# Substitutions in a minibinder against a Curtobacterium AbiEii/AbiGii toxin family protein

The target is a nucleotidyl transferase of the AbiEii/AbiGii toxin family from Curtobacterium.

Target sequence: MPAPEYVMVAIEQQIADKVAAMMERSHGGDGRSSRAKDLVDLALIAQNLPCDAGLLRDALEVQITTRGLDPFVQVDASDSIQRTFATVAKKAPDLRITWQDAVALTNRMVGPVLTGAIAAGRWDPQWGAWR

Starting minibinder: SEKETVLVMLKLKPPDENGKSTVSLRLPSGEERKEFTSRADVRKQLEELLSSGKVTDESSKDRLREMLAAVDDPDKGGTYILNLDIN

Nothing here was tested at the bench: all structures and effects on binding are a model's predictions.

## What do E35Q, G78Y and T79Y do?

This round is predicted to bind much more weakly than the starting design, our first reference. There, binder E35 rests against target W127, G78 grazes target D94, and T79 touches target L95 while pairing its backbone with D94 and R96. Two tyrosines may crowd that pairing, but the model cannot place the variant reliably, so the cause is uncertain.

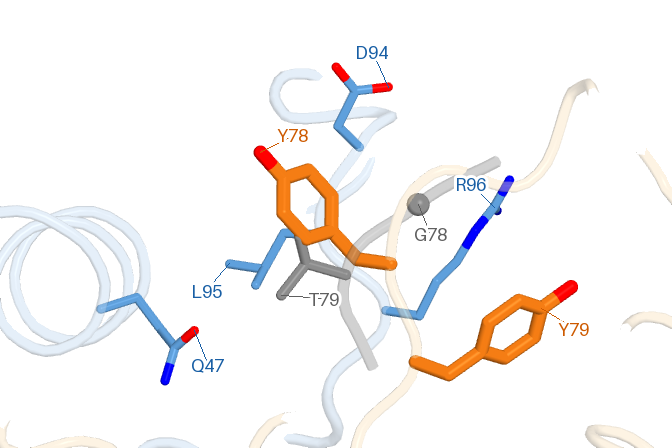
T79Y and G78Y, overlaid on the earlier pose near target Q47, D94, L95 and R96, with old side chains gray, new ones orange and target residues blue. Dashes in these pictures mark polar contacts in a single prediction; the description keeps to bonds found in a majority of the models.

## How does the binder take K11A and Y80F?

Predicted binding is sharply reduced. In the reference, binder K11 only brushes target Q47, and Y80 lies against target R96. Phenylalanine keeps the ring without its hydroxyl, while alanine removes a charge. With no dependable pose for the variant, the contacts cannot explain so large a drop.

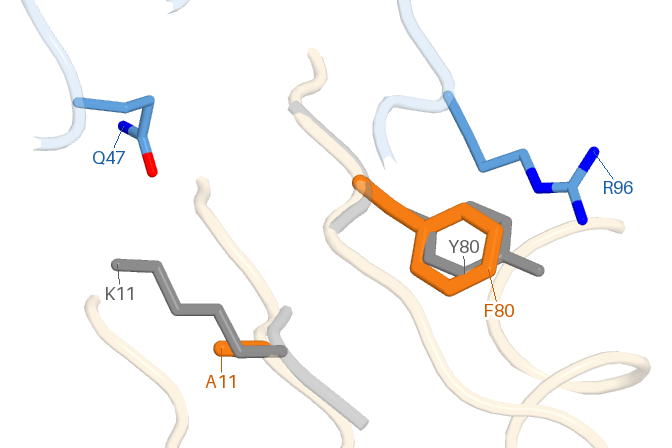
Y80F and K11A, overlaid on the earlier pose beside target Q47 and R96.

## What comes of M9A, P28L, K34R and I81M?

The calculation strongly disfavors them. Binder M9 and P28 originally sit against target W127, which K34 hardly reaches. Binder I81 nestles against target Q47 and I97 and pairs its backbone with R96. Shortening M9 and replacing a branched isoleucine with flexible methionine could loosen both patches, though no trustworthy pose emerges to check this.

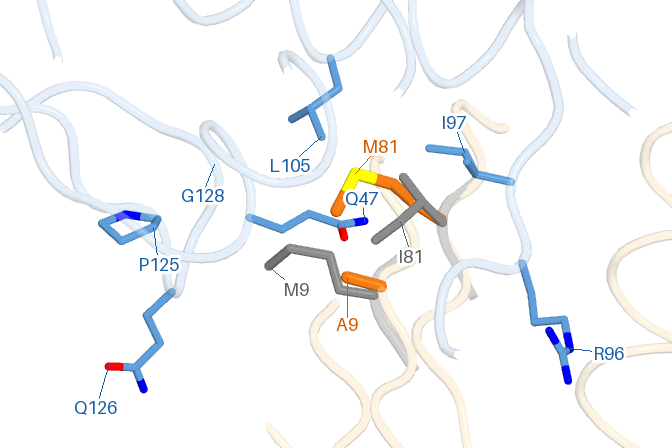
I81M and M9A, with target Q47, R96, I97, L105, P125, Q126 and G128.

## Where do P28N, R33E and L82M lead?

This variant is predicted to bind more tightly, and it becomes the reference. Binder R33 had put a positive charge near target R131. Glutamate forms a salt bridge there and still leans on target W127. Binder N28 trades proline's packing against W127 for a hydrogen bond to its backbone.

On the binder's fourth strand, position 82 skims target D101 as before, while I81 gains contact with target L95 and L105. The charge reversal and hydrogen bond are both plausible contributors, but neither is tested alone.

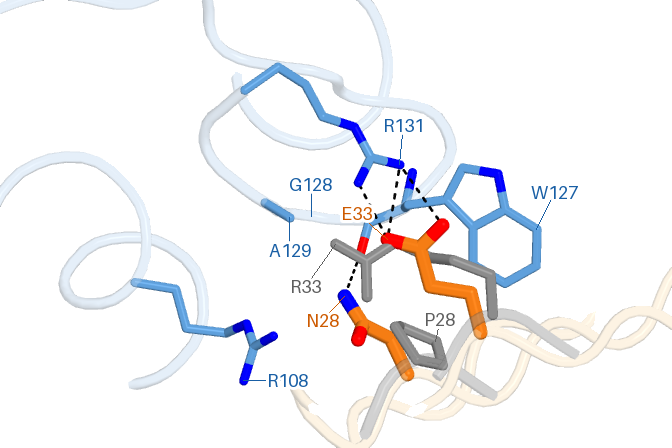
R33E and P28N, with target R108, W127, G128, A129 and R131.

## What happens with L7D, R26S, E33W and K76Y?

By the model, binding becomes far less likely, and no reliable pose is found. The reference sets binder L7 against target R108 and G128, and R26 against target Q126 and W127. Shorter polar residues probably give up that packing, and tryptophan cannot keep binder E33's salt bridge. Any benefit from removing binder K76's charge near target R96 is hidden.

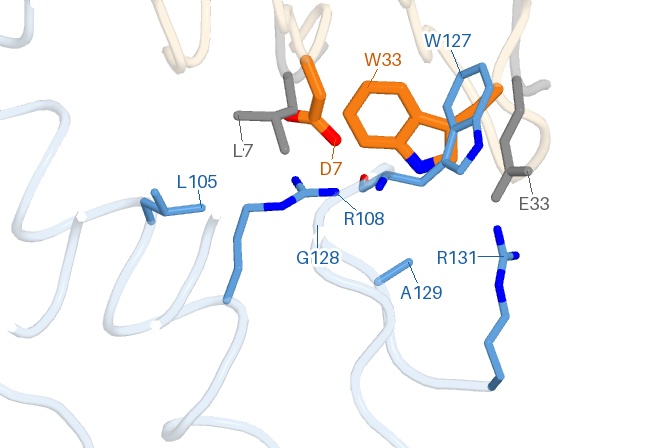
E33W and L7D, overlaid on the earlier pose near target L105, R108, W127, G128, A129 and R131.

## How do M9K and K76A fare?

Predicted binding is improved, and both are carried into a new reference. Binder M9 lay against target Q47. Lysine keeps that contact and adds hydrogen bonds to Q47 and the backbone of target P125, so a long chain with a donor at its tip seems to suit this spot.

Binder A76 makes no lasting contact, but it removes a positive charge near target R96. Binder Y80 now hydrogen-bonds to that arginine, while T79 loses touch with target L95. Either substitution could account for the gain.

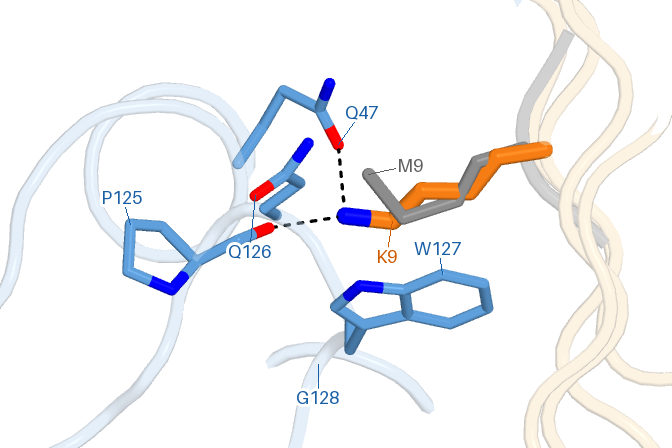
M9K, with target Q47, P125, Q126, W127 and G128.

## What is the effect of L27F, N28Q and Y80M?

The trio is heavily disfavored by the calculation. Binder Q28, one carbon longer than asparagine, loses the hydrogen bond to target W127's backbone and only skims the surface. Binder M80 still lies against target R96 but lacks tyrosine's hydrogen bond, and F27 loses leucine's faint contact with W127. The missing hydrogen bonds are a likely cost.

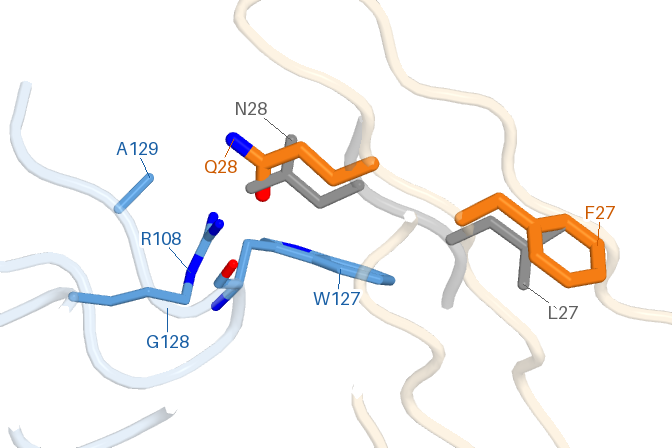
N28Q and L27F, with target R108, W127, G128 and A129.

## What follows from E33K, M82V and N83S?

The design is predicted to bind more weakly. Binder K33 stays against target W127 but replaces the salt bridge to R131 with like charges side by side. Binder S83 keeps the backbone hydrogen bond to target D101, yet loses asparagine's side-chain bond to it and the contact with target A104. Position 82 remains peripheral. These losses apparently outweigh small gains at binder K9 and T79.

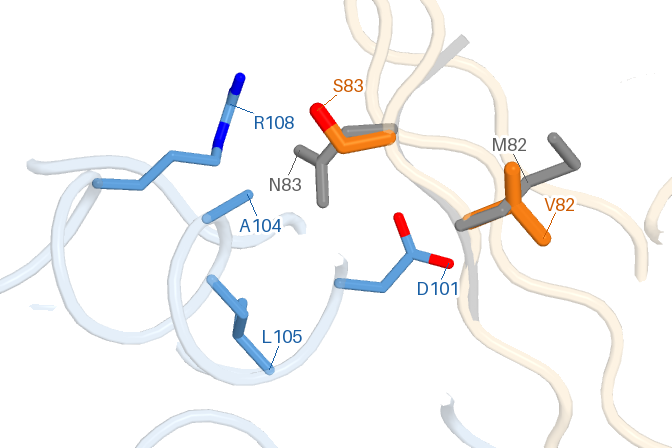
N83S and M82V, with target D101, A104, L105 and R108.

## How does the model judge E35T, E58D and T79L?

It finds the variant much less likely to bind. Binder T35 loses glutamate's contact with target W127, and position 58 stays off the interface. Binder L79 preserves the backbone pairing and adds packing against target Q47 and L95, while binder N28 and G77 also gain contacts. Losing E35's contact may matter, but these changes do not explain the size of the drop.

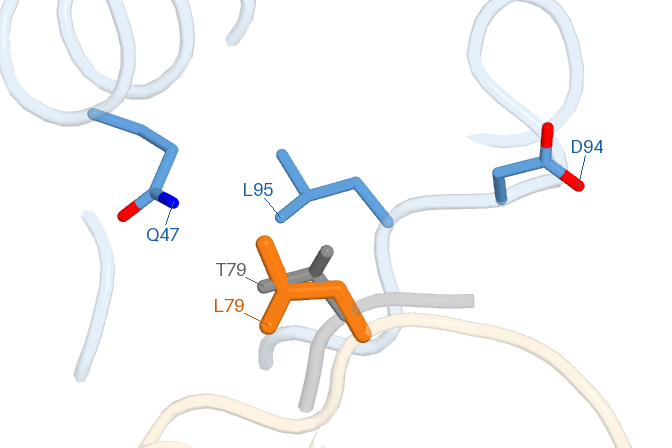
T79L, with target Q47, D94 and L95.

## What do L7Q, E33K, R63N and N83L bring?

Predicted binding is greatly reduced, with no credible pose. In the reference, binder L7 touches target L105, R108 and G128, and R63 reaches target T98 and the backbone of R96. Glutamine is more polar than leucine, and asparagine much shorter than arginine. Binder K33 again cannot bridge to target R131, nor can L83 supply asparagine's side-chain hydrogen bond to target D101. Any of these could contribute.

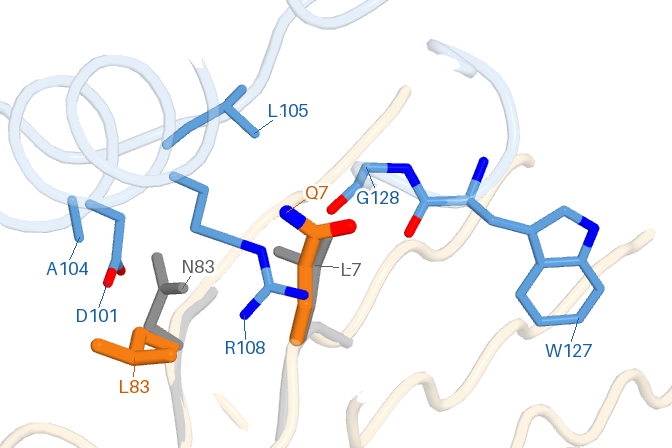
N83L and L7Q, overlaid on the earlier pose near target D101, A104, L105, R108, W127 and G128.

## What about L7F, N28P and M67I?

Together they are predicted to bind far more weakly. Binder F7 keeps leucine's contacts and adds target W127, but restoring proline at binder position 28 removes the hydrogen bond to W127's backbone. Binder K9 shifts its bond from the backbone of target P125 to that of Q47, and position 67 stays clear of the target. Extra packing does not seem to offset the altered hydrogen bonding.

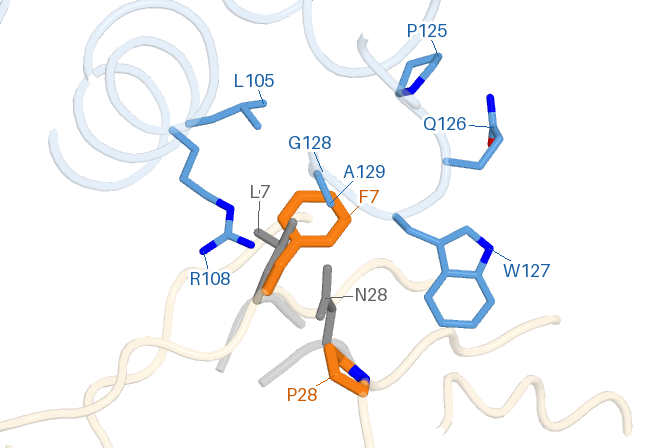
L7F and N28P, with target L105, R108, P125, Q126, W127, G128 and A129.

## How do L7A and E35Q play out?

The pair is disfavored by the calculation. Binder Q35 rests on target W127 as glutamate did, whereas A7 hardly reaches target R108 and loses leucine's contacts with L105 and G128. That lost packing is the more visible explanation, though binder position 35 also gives up its charge.

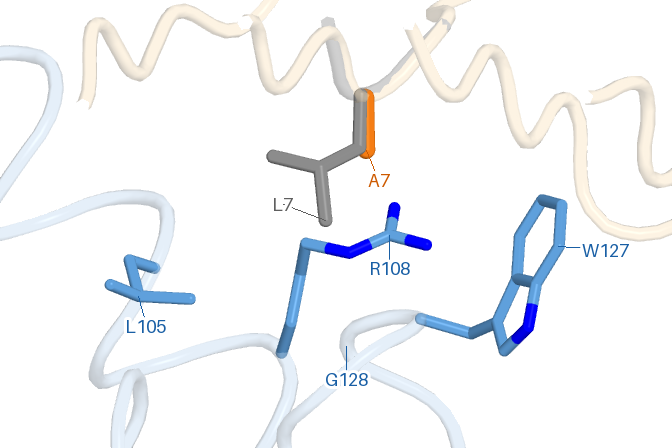
L7A, with target L105, R108, W127 and G128.

## What results from G78P, Y80R and N83H?

The model rates binding much less likely and settles on no clear pose. Proline may constrain the binder's loop where G78 grazes target D94. Arginine would put a positive charge beside target R96, where binder Y80 packs and hydrogen-bonds. Whether histidine can replace binder N83 against target D101 and A104 remains unresolved.

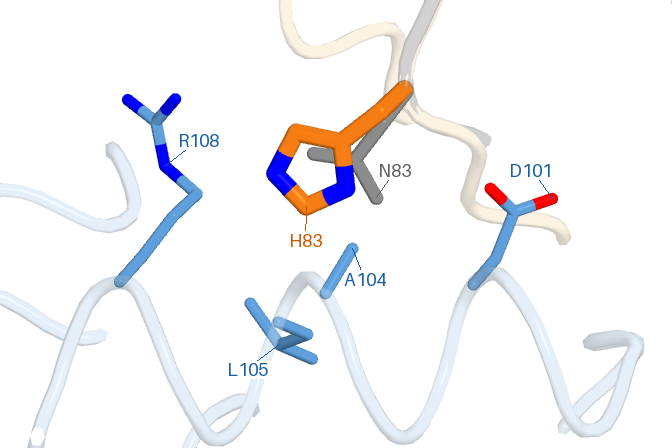
N83H, overlaid on the earlier pose beside target D101, A104, L105 and R108.

## Where do R63Y and G77D leave the design?

Predicted binding is steeply reduced. Binder Y63 keeps arginine's hydrogen bond to the backbone of target R96 but loses contact with target T98. Where glycine merely brushed R96, binder D77 brings a negative charge close to target D94. Binder Y80 also loses its hydrogen bond to R96. Repulsion and lost contacts may both play a part.

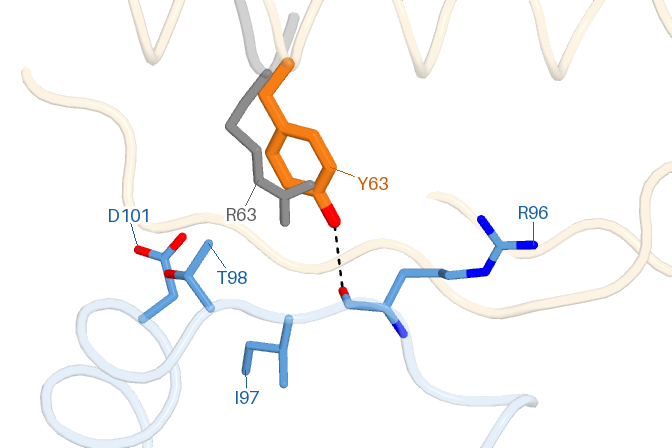
R63Y, with target R96, I97, T98 and D101.

## What do K9F, R26T, M82F and N83D change?

This set is predicted to bind much more weakly, and its pose is uncertain. Phenylalanine cannot make binder K9's hydrogen bonds to target Q47 and P125, and threonine probably falls short of R26's reach to target Q126 and W127. Binder D83 would place one acid beside another, target D101. Binder M82 had little contact to lose.

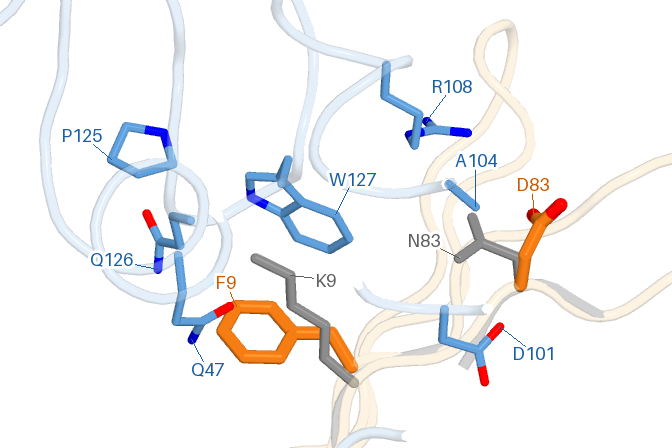
N83D and K9F, overlaid on the earlier pose near target Q47, D101, A104, R108, P125, Q126 and W127.

## How do E33D, Y80L and M82L compare?

The calculation disfavors them by a wide margin. Binder D33 retains both the salt bridge to target R131 and the contact with W127, and position 82 stays marginal. Binder L80 touches target R96 without tyrosine's hydrogen bond.

Elsewhere, binder N28 swaps its bond to W127 for one to target R108, and K9 stops packing against target Q47. Binder K9 gains a bond to target Q126 and E66 a salt bridge to R96, but these apparently do not compensate.

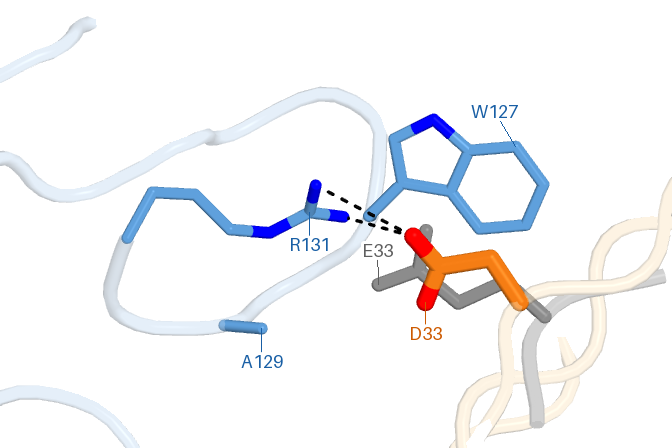
E33D, with target W127, A129 and R131.

## What is the outcome of Q45L, L49W, D57E and N83F?

The design is predicted to bind more tightly, and all four are kept. Binder F83 gives up asparagine's side-chain hydrogen bond to target D101 but retains the backbone one. Its ring spreads across target D101, A104, L105 and R108, while binder L7 loses contact with target L105 and G128.

Covering this helical face is a plausible source of the gain. Binder positions 45, 49 and 57 have no steady target contact before or after, though they could act through the fold.

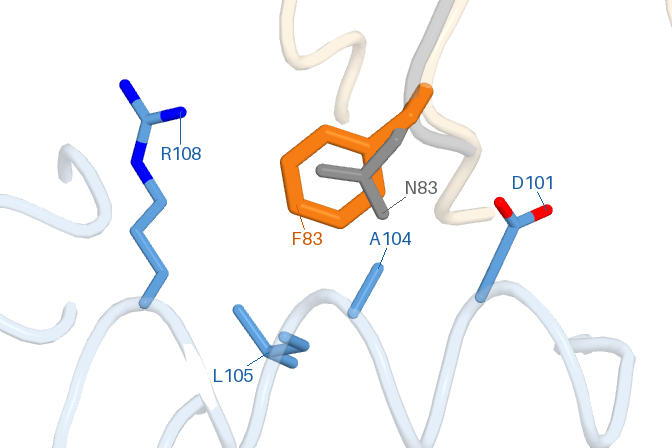
N83F, with target D101, A104, L105 and R108.

## What does this target want from a binder?

The best design carries M9K, P28N, R33E, Q45L, L49W, D57E, K76A, L82M and N83F, and the calculation favors it far above the start.

Final sequence: SEKETVLVKLKLKPPDENGKSTVSLRLNSGEEEKEFTSRADVRKLLEEWLSSGKVTEESSKDRLREMLAAVDDPDAGGTYIMFLDIN

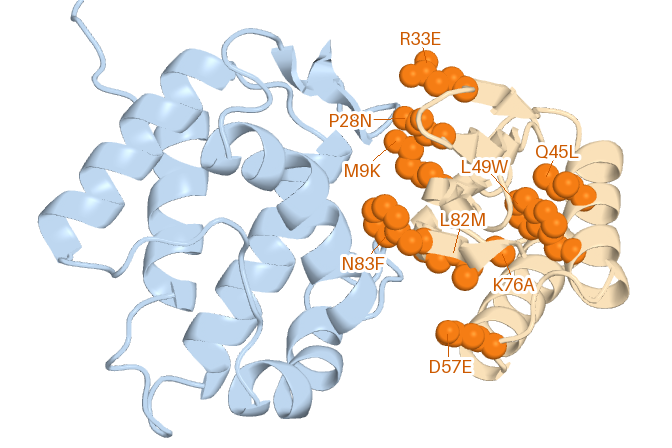
The final complex, with the target pale blue, the binder pale orange and side chains that differ from the start as orange spheres.

Every round combines substitutions, so preferences at single positions are inferences. The predictions favor a binder strand at positions 79–81 that pairs its backbone with target D94 and R96, with tyrosine at 80 against R96 and isoleucine at 81 against target Q47, L95 and I97. Along the target helix, they favor phenylalanine at binder position 83 and leucine at 7.

Around target W127, the favored binder residues are R26 and E35 for packing, N28 for a backbone hydrogen bond, and E33 to pair with target R131. Binder K9 donates hydrogen bonds to target Q47, P125 and Q126, and R63 to the backbone of target R96.

The predictions argue against positive charge facing target R131 or R96, and negative charge beside target D94 or D101. They also discourage shrinking binder L7 or replacing N28 or Y80. Even conservative swaps appear in disfavored designs, and added contacts do not guarantee better predicted binding.